# A nanobody against a bacterial Dabb family protein

The target, a Dabb family protein or one domain of it: MAIRHVFLWNVTPDADPVFVLNRLNELPDTIPGALSWTSGAHQGEEGNSGALWQYALVADYPSMEALEAYSDHPFHQQVVEELLPFFADRAVCDFALGEAEASN

The starting nanobody: QVQLVESGGGSVQAGGSLRLSCAASGSAGFVDLYGWFRQAPGKEREGVAALTTGGGSTYYADSVKGRFTVSLDNAKNTVYLQMNSLKPEDTALYYCAARYWAVSPKLTPKKYYYWGQGTQVTVSA

Modelled complex:
Amino acid sequence: MAIRHVFLWNVTPDADPVFVLNRLNELPDTIPGALSWTSGAHQGEEGNSGALWQYALVADYPSMEALEAYSDHPFHQQVVEELLPFFADRAVCDFALGEAEASN
Amino acid sequence: QVQLVESGGGSVQAGGSLRLSCAASGSAGFVDLYGWFRQAPGKEREGVAALTTGGGSTYYADSVKGRFTVSLDNAKNTVYLQMNSLKPEDTALYYCAARYWAVSPKLTPKKYYYWGQGTQVTVSA
């Protein structure tokens, strides 16, 4: 069962948001397994009640096992430790896709 | 980084109960996975219970299922292990462990990157 990994984040006021985004985008260059990987900055004015997510990353994996292997990869942990001080907040939603949708 | 401090260990007779606490400080708000581990003298460290902070999923070693309960107070960043129907074989040094950005609960020690100092539990026959 393919999994769509949705990761949203805000940076701290003194963080370099371009550095954070670029560093996160290095993950699929080093860690194999993603079927797709897309990221970018929020566009428009729609937000949550009192909160706006500044950035999003969406990545597809062929299974929960593949997503877990990505999460457990040493390079993933290195990037997490490096970037943790620059995150103000984050949210994650991982959901199952049909096989046909995973090929998009 | 997250710091973890266990408390609540002690001595109890078989059949008794104890509640362990693990206070998390520092970058505790980003912890996704807490685990309780134990190590008896001369044995390898083994997983006891794990809890994810986002979904609240729990996982228990077979040897403690039905007797131990792991829980989290998010407001206090404190993880608890309620241990009921204690047996002499539960005697061990109990550790709290944590990890950032985990997708599922695990009882494997190498999946955890932050560890407390441990609190001793002794169960007499």

The site has a helical stretch, including Glu68, Asp72, Val80 and Leu84, beside Phe87 in a loop and Phe7 and Arg90 in strands. Numbering is sequential along each chain, not by an antibody scheme. Residues cited as 7 or 64 to 94 are the target's, and all others are the binder's.

Nothing here is measured: all structures and effects on binding are model predictions. Each mutant is built on and compared with the template, the best design so far.

## The helical face and its borders

The first mutant combines R99S and Y113S in CDR3. The binder's Arg99 hydrogen-bonds to the target's Ser71 and forms a salt bridge with Asp72, while Tyr113 rests on Gln77. The predicted consequence for complex formation is a loss, so the template stays. Ser99 only grazes Gln77, and Ser113 hydrogen-bonds to Glu81. Minor new contacts, including a Lys106 bridge to Asp72, apparently cannot make up for two large side chains.

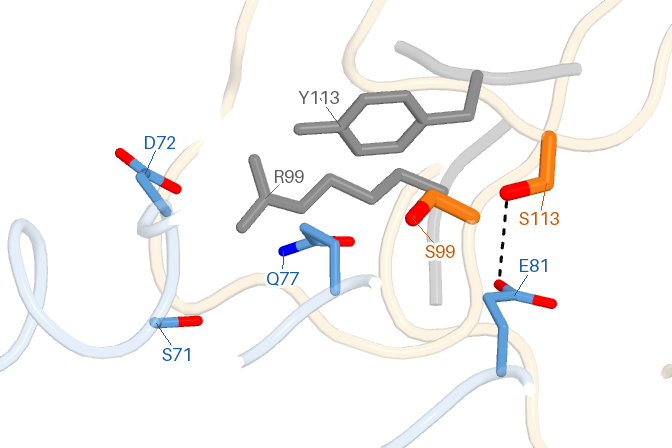
R99S and Y113S near Ser71, Asp72, Gln77 and Glu81, with old side chains gray, new ones orange and target residues blue. These views use one predicted model apiece and draw its polar contacts as dashes; a bond that most other predictions lack is treated as absent in the text.

D32E lengthens the CDR1 partner of Arg90, and V103F enlarges a side chain lying against Leu67 and Glu68. With these replacements, the interaction is predicted to be severely undermined. No reliable pose emerges. Crowding of the helix by phenylalanine is one possible cause.

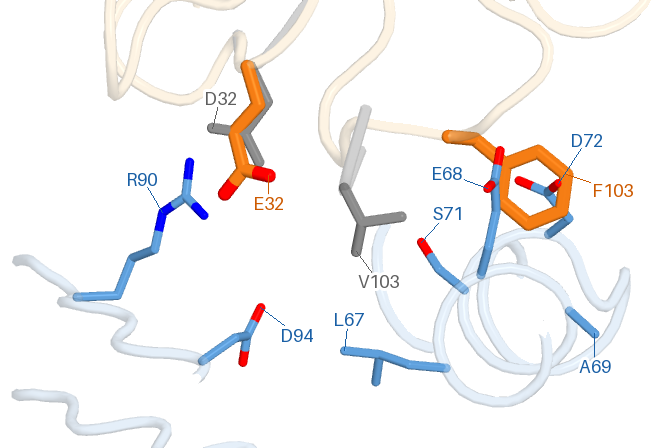
V103F and D32E laid onto the template's pose, near Leu67, Glu68 and Arg90.

Next come K106T, K111S and Y113W. The lysines form salt bridges with Glu68 and Asp72, respectively, and Tyr113 touches Gln77. Our calculations indicate that the trio favors complex formation, and it becomes the template. Thr106 has no lasting contact, Ser111 hydrogen-bonds to Asp72, and Trp113 spans Gln77, Val80 and Glu81. Phe30 loses Phe87 and Arg90. The broader ring plausibly helps, though its share is unknown; both lysine bridges appear dispensable here.

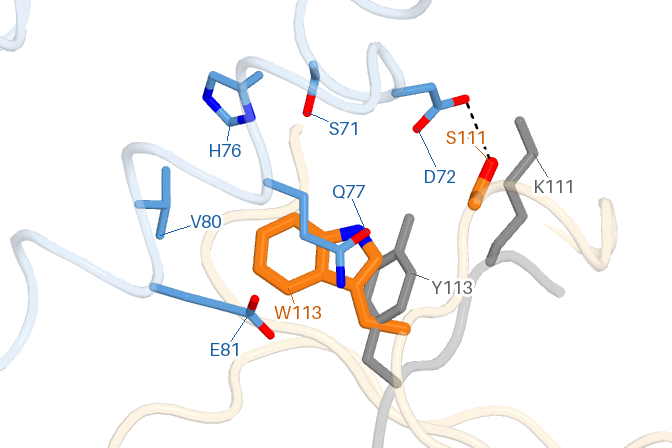
Y113W and K111S with Asp72, Gln77, Val80 and Glu81.

## CDR1 and the central CDR3 loop

F30Q and D32E alter the residues touching Leu84 and Arg90. The computed consequence is no real difference, and the template is kept. Gln30 still meets Leu84, and Glu32 preserves the salt bridge. Since glutamate is tolerated here, V103F is the likelier cause of the earlier failure.

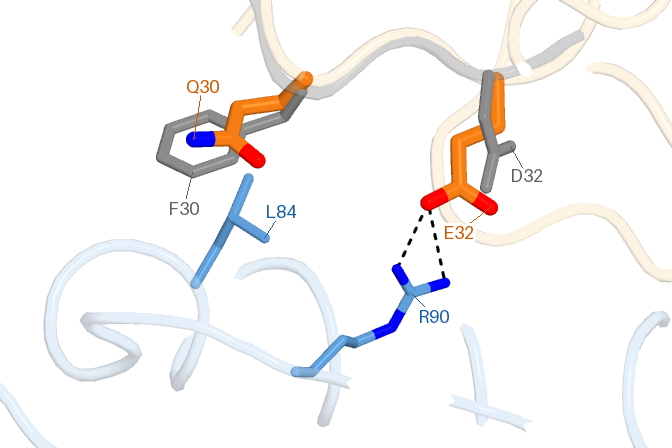
F30Q and D32E with Leu84 and Arg90.

Y100W and Y114V replace two tyrosines: Tyr100 lies against Glu81 and Leu84, and Tyr114 hydrogen-bonds to Glu81. Predicted binding is badly weakened, and the model cannot place the nanobody with confidence. Tryptophan may be too bulky, and valine's side chain cannot hydrogen-bond, but the two effects cannot be separated.

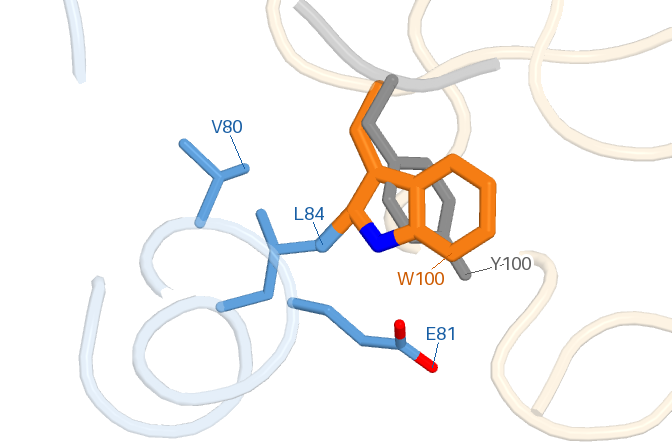
Y100W beside Val80, Glu81 and Leu84.

W101M and W113F shrink two tryptophans. Trp101 contacts Phe7, Val80, Leu84, Phe87 and Arg90, and Trp113 covers Gln77, Val80 and Glu81. The calculations strongly disfavor this mutant. Met101 gains a backbone hydrogen bond to Ser71 but misses Leu84 and Phe87, while Phe113 reaches only Gln77. Reduced packing at both positions is the probable cost.

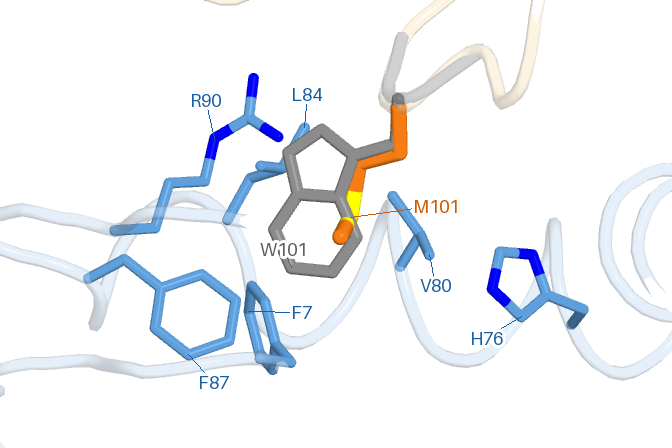
W101M among Phe7, Val80, Leu84, Phe87 and Arg90.

S104D and W113R put charges in place of Ser104, which hydrogen-bonds to Glu68, and Trp113, the ring over Gln77, Val80 and Glu81. The expected consequence is a large loss, with no dependable pose. Aspartate could repel Glu68, and arginine may be a poor substitute for a broad ring.

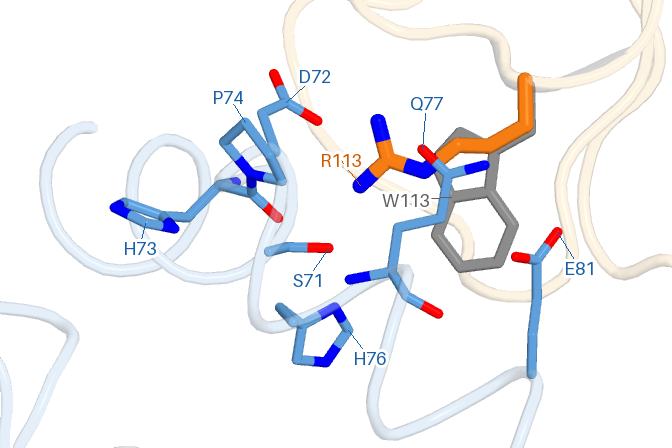
W113R laid onto the template's pose, near His76, Gln77 and Glu81.

R99M removes the charge engaging Ser71 and Asp72, and Y100F removes the hydroxyl from the ring against Glu81 and Leu84. With this pair, the modelled interaction is greatly undermined, and the pose is uncertain. Methionine cannot form arginine's salt bridge, making it the more natural suspect.

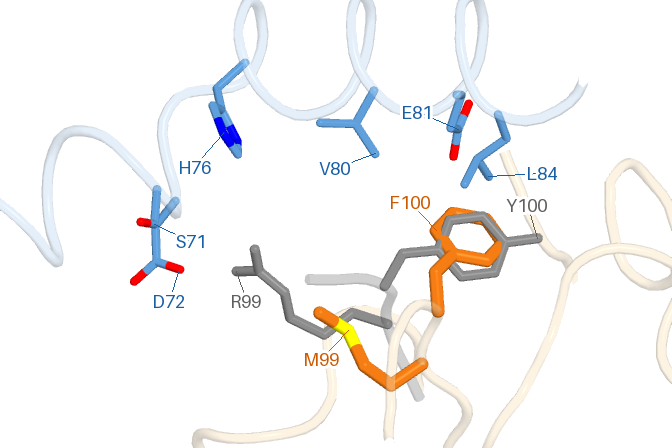
Y100F and R99M with Ser71, Asp72, Glu81 and Leu84.

## The surface around Phe87 and Arg90

F30W and W101F exchange ring sizes. Phe30 touches only Leu84, whereas Trp101 meets Phe7, Val80, Leu84, Phe87 and Arg90. The calculations favor the exchange, which becomes the template. Trp30 extends across Leu84, Phe87, Ala88, Asp89 and Arg90. Phe101 keeps the old partners except Leu84, and its backbone hydrogen-bonds to Ser71. The pair seems to cover more strand surface while giving up little nonpolar packing.

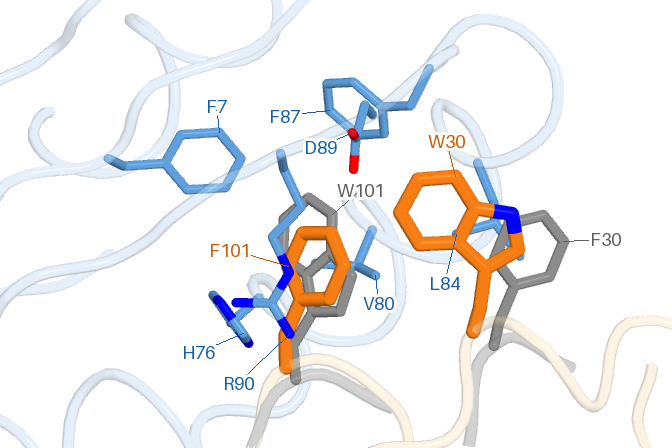
W101F and F30W with Phe7, Val80, Leu84, Phe87, Asp89 and Arg90.

W30F shrinks the ring stretching from Leu84 to Arg90, and D32Y replaces the acid paired with Arg90. The predicted result is a steep loss, without a trustworthy pose. Earlier designs dock with Phe30, so losing the negative charge, or adding bulk at 32, may be what unseats this one.

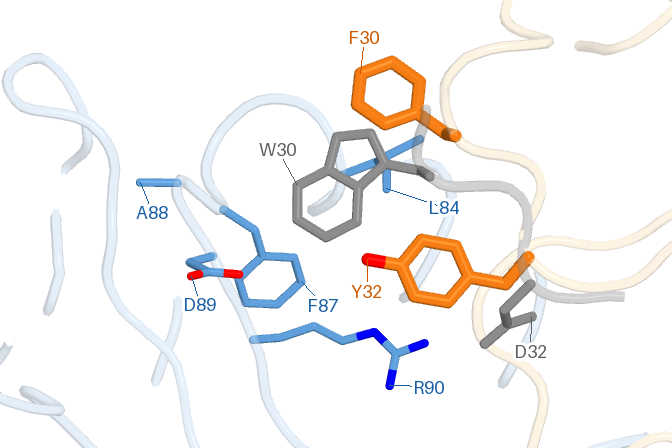
W30F and D32Y with Leu84, Phe87, Asp89 and Arg90.

F101M and S104T change the ring contacting Phe7, Val80, Phe87 and Arg90, and the serine bonded to Glu68. Under these replacements, computed binding falls sharply. Thr104 keeps the hydrogen bond, but Met101 misses Phe87, and Trp30 loses Ala88. Both Met101 mutants lack that Phe87 contact, suggesting that an aromatic ring fits this position better.

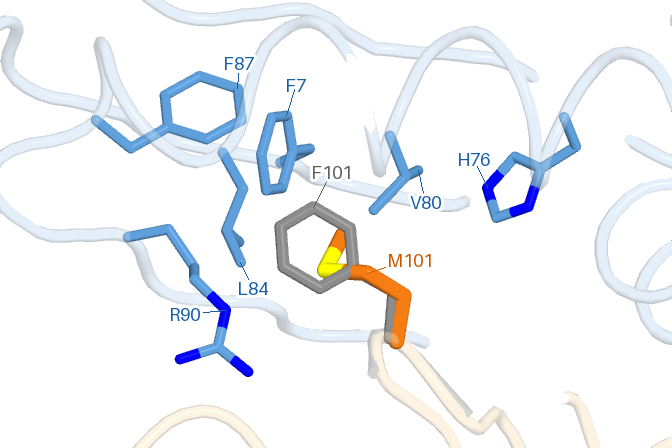
F101M among Phe7, Val80, Phe87 and Arg90.

D32L and S111A remove the polar groups that engage Arg90 and Asp72, respectively. Our calculations indicate that complex formation is heavily disfavored, and they yield no convincing pose. Leaving two target charges without these partners is a plausible reason.

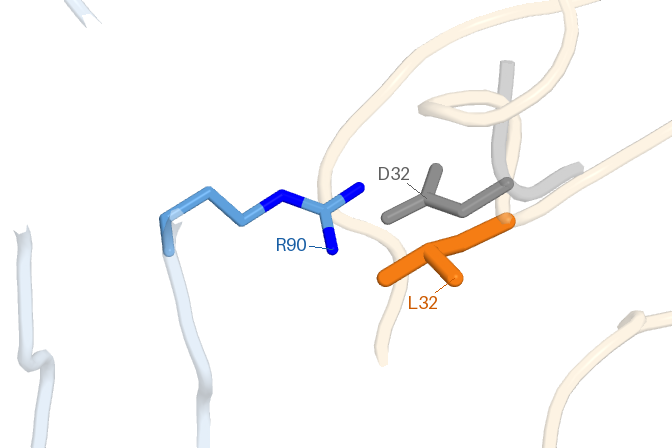
D32L beside Arg90.

W30F and W113F trim the tryptophans covering Leu84 to Arg90 on one side and Gln77, Val80 and Glu81 on the other. The modelled consequence is a large loss. Phe30 retains Leu84 and makes a backbone hydrogen bond to Arg90, while Phe113 keeps only Gln77. The smaller rings appear too short to span these patches.

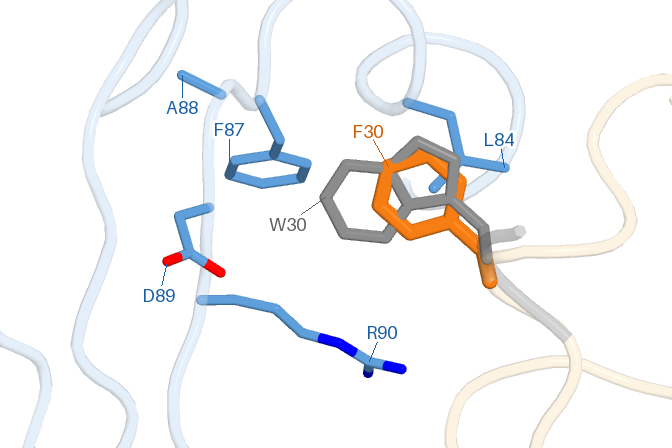
W30F with Leu84, Phe87, Ala88, Asp89 and Arg90.

## CDR3 along the helices

Y100T and S104R replace the tyrosine now resting on Val80 and Leu84 and the serine bonded to Glu68. The predicted interaction is essentially undisturbed, and the template stays. Thr100 just brushes Val80, while Arg104 lies against Met64 and forms salt bridges with Glu65 and Glu68. New charge pairing may offset lost packing, or both changes may matter little.

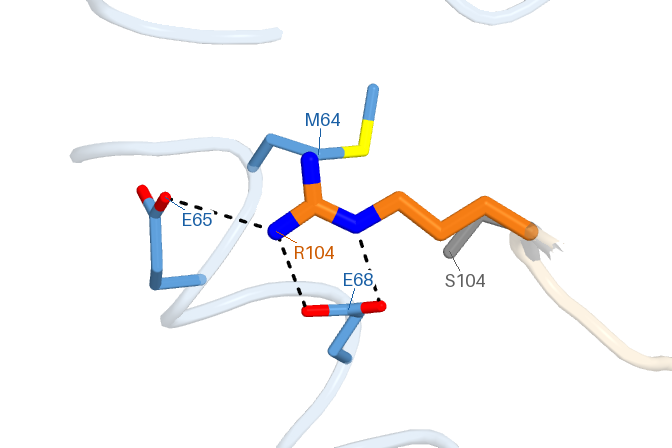
S104R with Met64, Glu65 and Glu68.

Y100I alters the same contact with Val80 and Leu84, and P105I replaces a proline with no stable target contact. The calculations favor this mutant, and it becomes the template. Ile100 keeps both partners, and Ile105 still has none. Elsewhere, Gln1 hydrogen-bonds to the Glu81 backbone, the Trp30 backbone bonds to Arg90, and Tyr114 packs against Glu81. Contacts at the replaced positions do not explain the gain; the loop may settle differently.

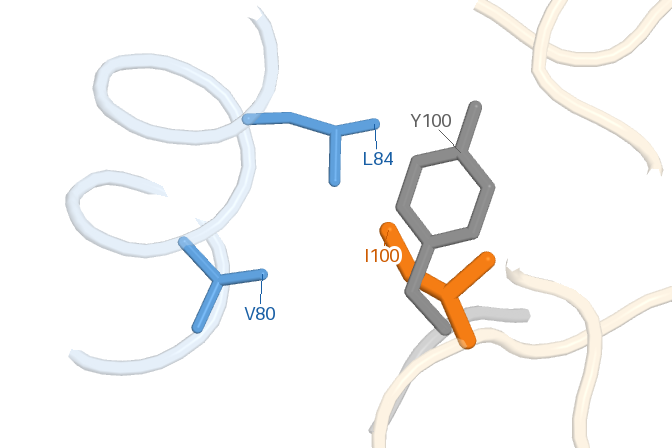
Y100I against Val80 and Leu84.

R99Y, I100V and S104Y change the arginine engaging Ser71 and Asp72, the isoleucine on Val80 and Leu84, and the serine bonded to Glu68. The expected consequence is a large loss. Tyr99 hydrogen-bonds to Ser71 and Asp72, Val100 touches only Leu84, Tyr104 lies on Glu68 and bonds to Asp72, and Phe101 gains Leu84. Neutral hydrogen bonds perhaps cannot replace the salt bridge, and the missing Val80 contact may add to the cost.

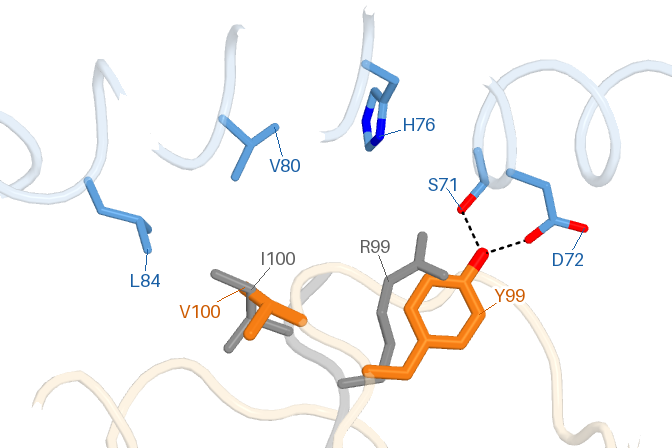
R99Y and I100V with Ser71, Asp72, Val80 and Leu84.

## What this target wants from a binder

The best design carries F30W, Y100I, W101F, P105I, K106T, K111S and Y113W. Its interface is confidently modelled, and it is predicted to bind far better than the starting nanobody.

Its sequence: QVQLVESGGGSVQAGGSLRLSCAASGSAGWVDLYGWFRQAPGKEREGVAALTTGGGSTYYADSVKGRFTVSLDNAKNTVYLQMNSLKPEDTALYYCAARIFAVSITLTPKSYWYWGQGTQVTVSA

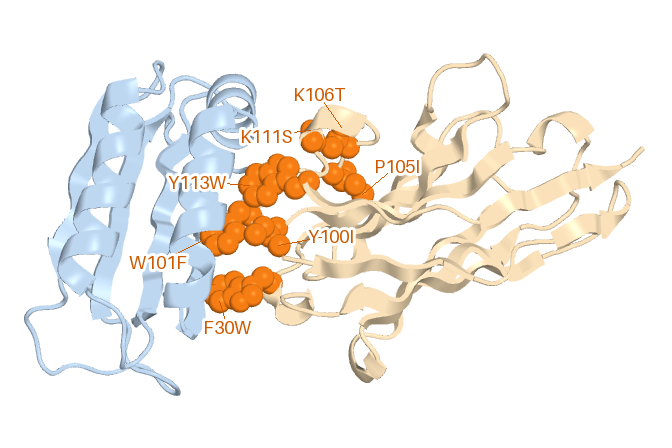
The final complex, with the target pale blue, the binder pale orange and side chains that differ from the start as orange spheres.

The predictions favor broad rings at three binder positions: tryptophan at 30 across Leu84 to Arg90, an aromatic at 101 against Phe7, Val80 and Phe87, and tryptophan at 113 over Gln77, Val80 and Glu81. Between them, isoleucine at 100 suits the nonpolar Val80 and Leu84.

They also favor two charge pairs: arginine at 99 for Asp72, and an acid at 32 for Arg90. Ser104, Ser111 and Tyr114 supply hydrogen bonds to Glu68, Asp72 and Glu81. Position 104 also accepts arginine, and the lysines at 106 and 111 can go.

The predictions discourage uncharged residues at 32 or 99, methionine at 101, smaller or charged side chains at 113, and probably a bulky ring at 103 or an acid at 104. Every mutant combines replacements, so these preferences for individual positions remain inferences.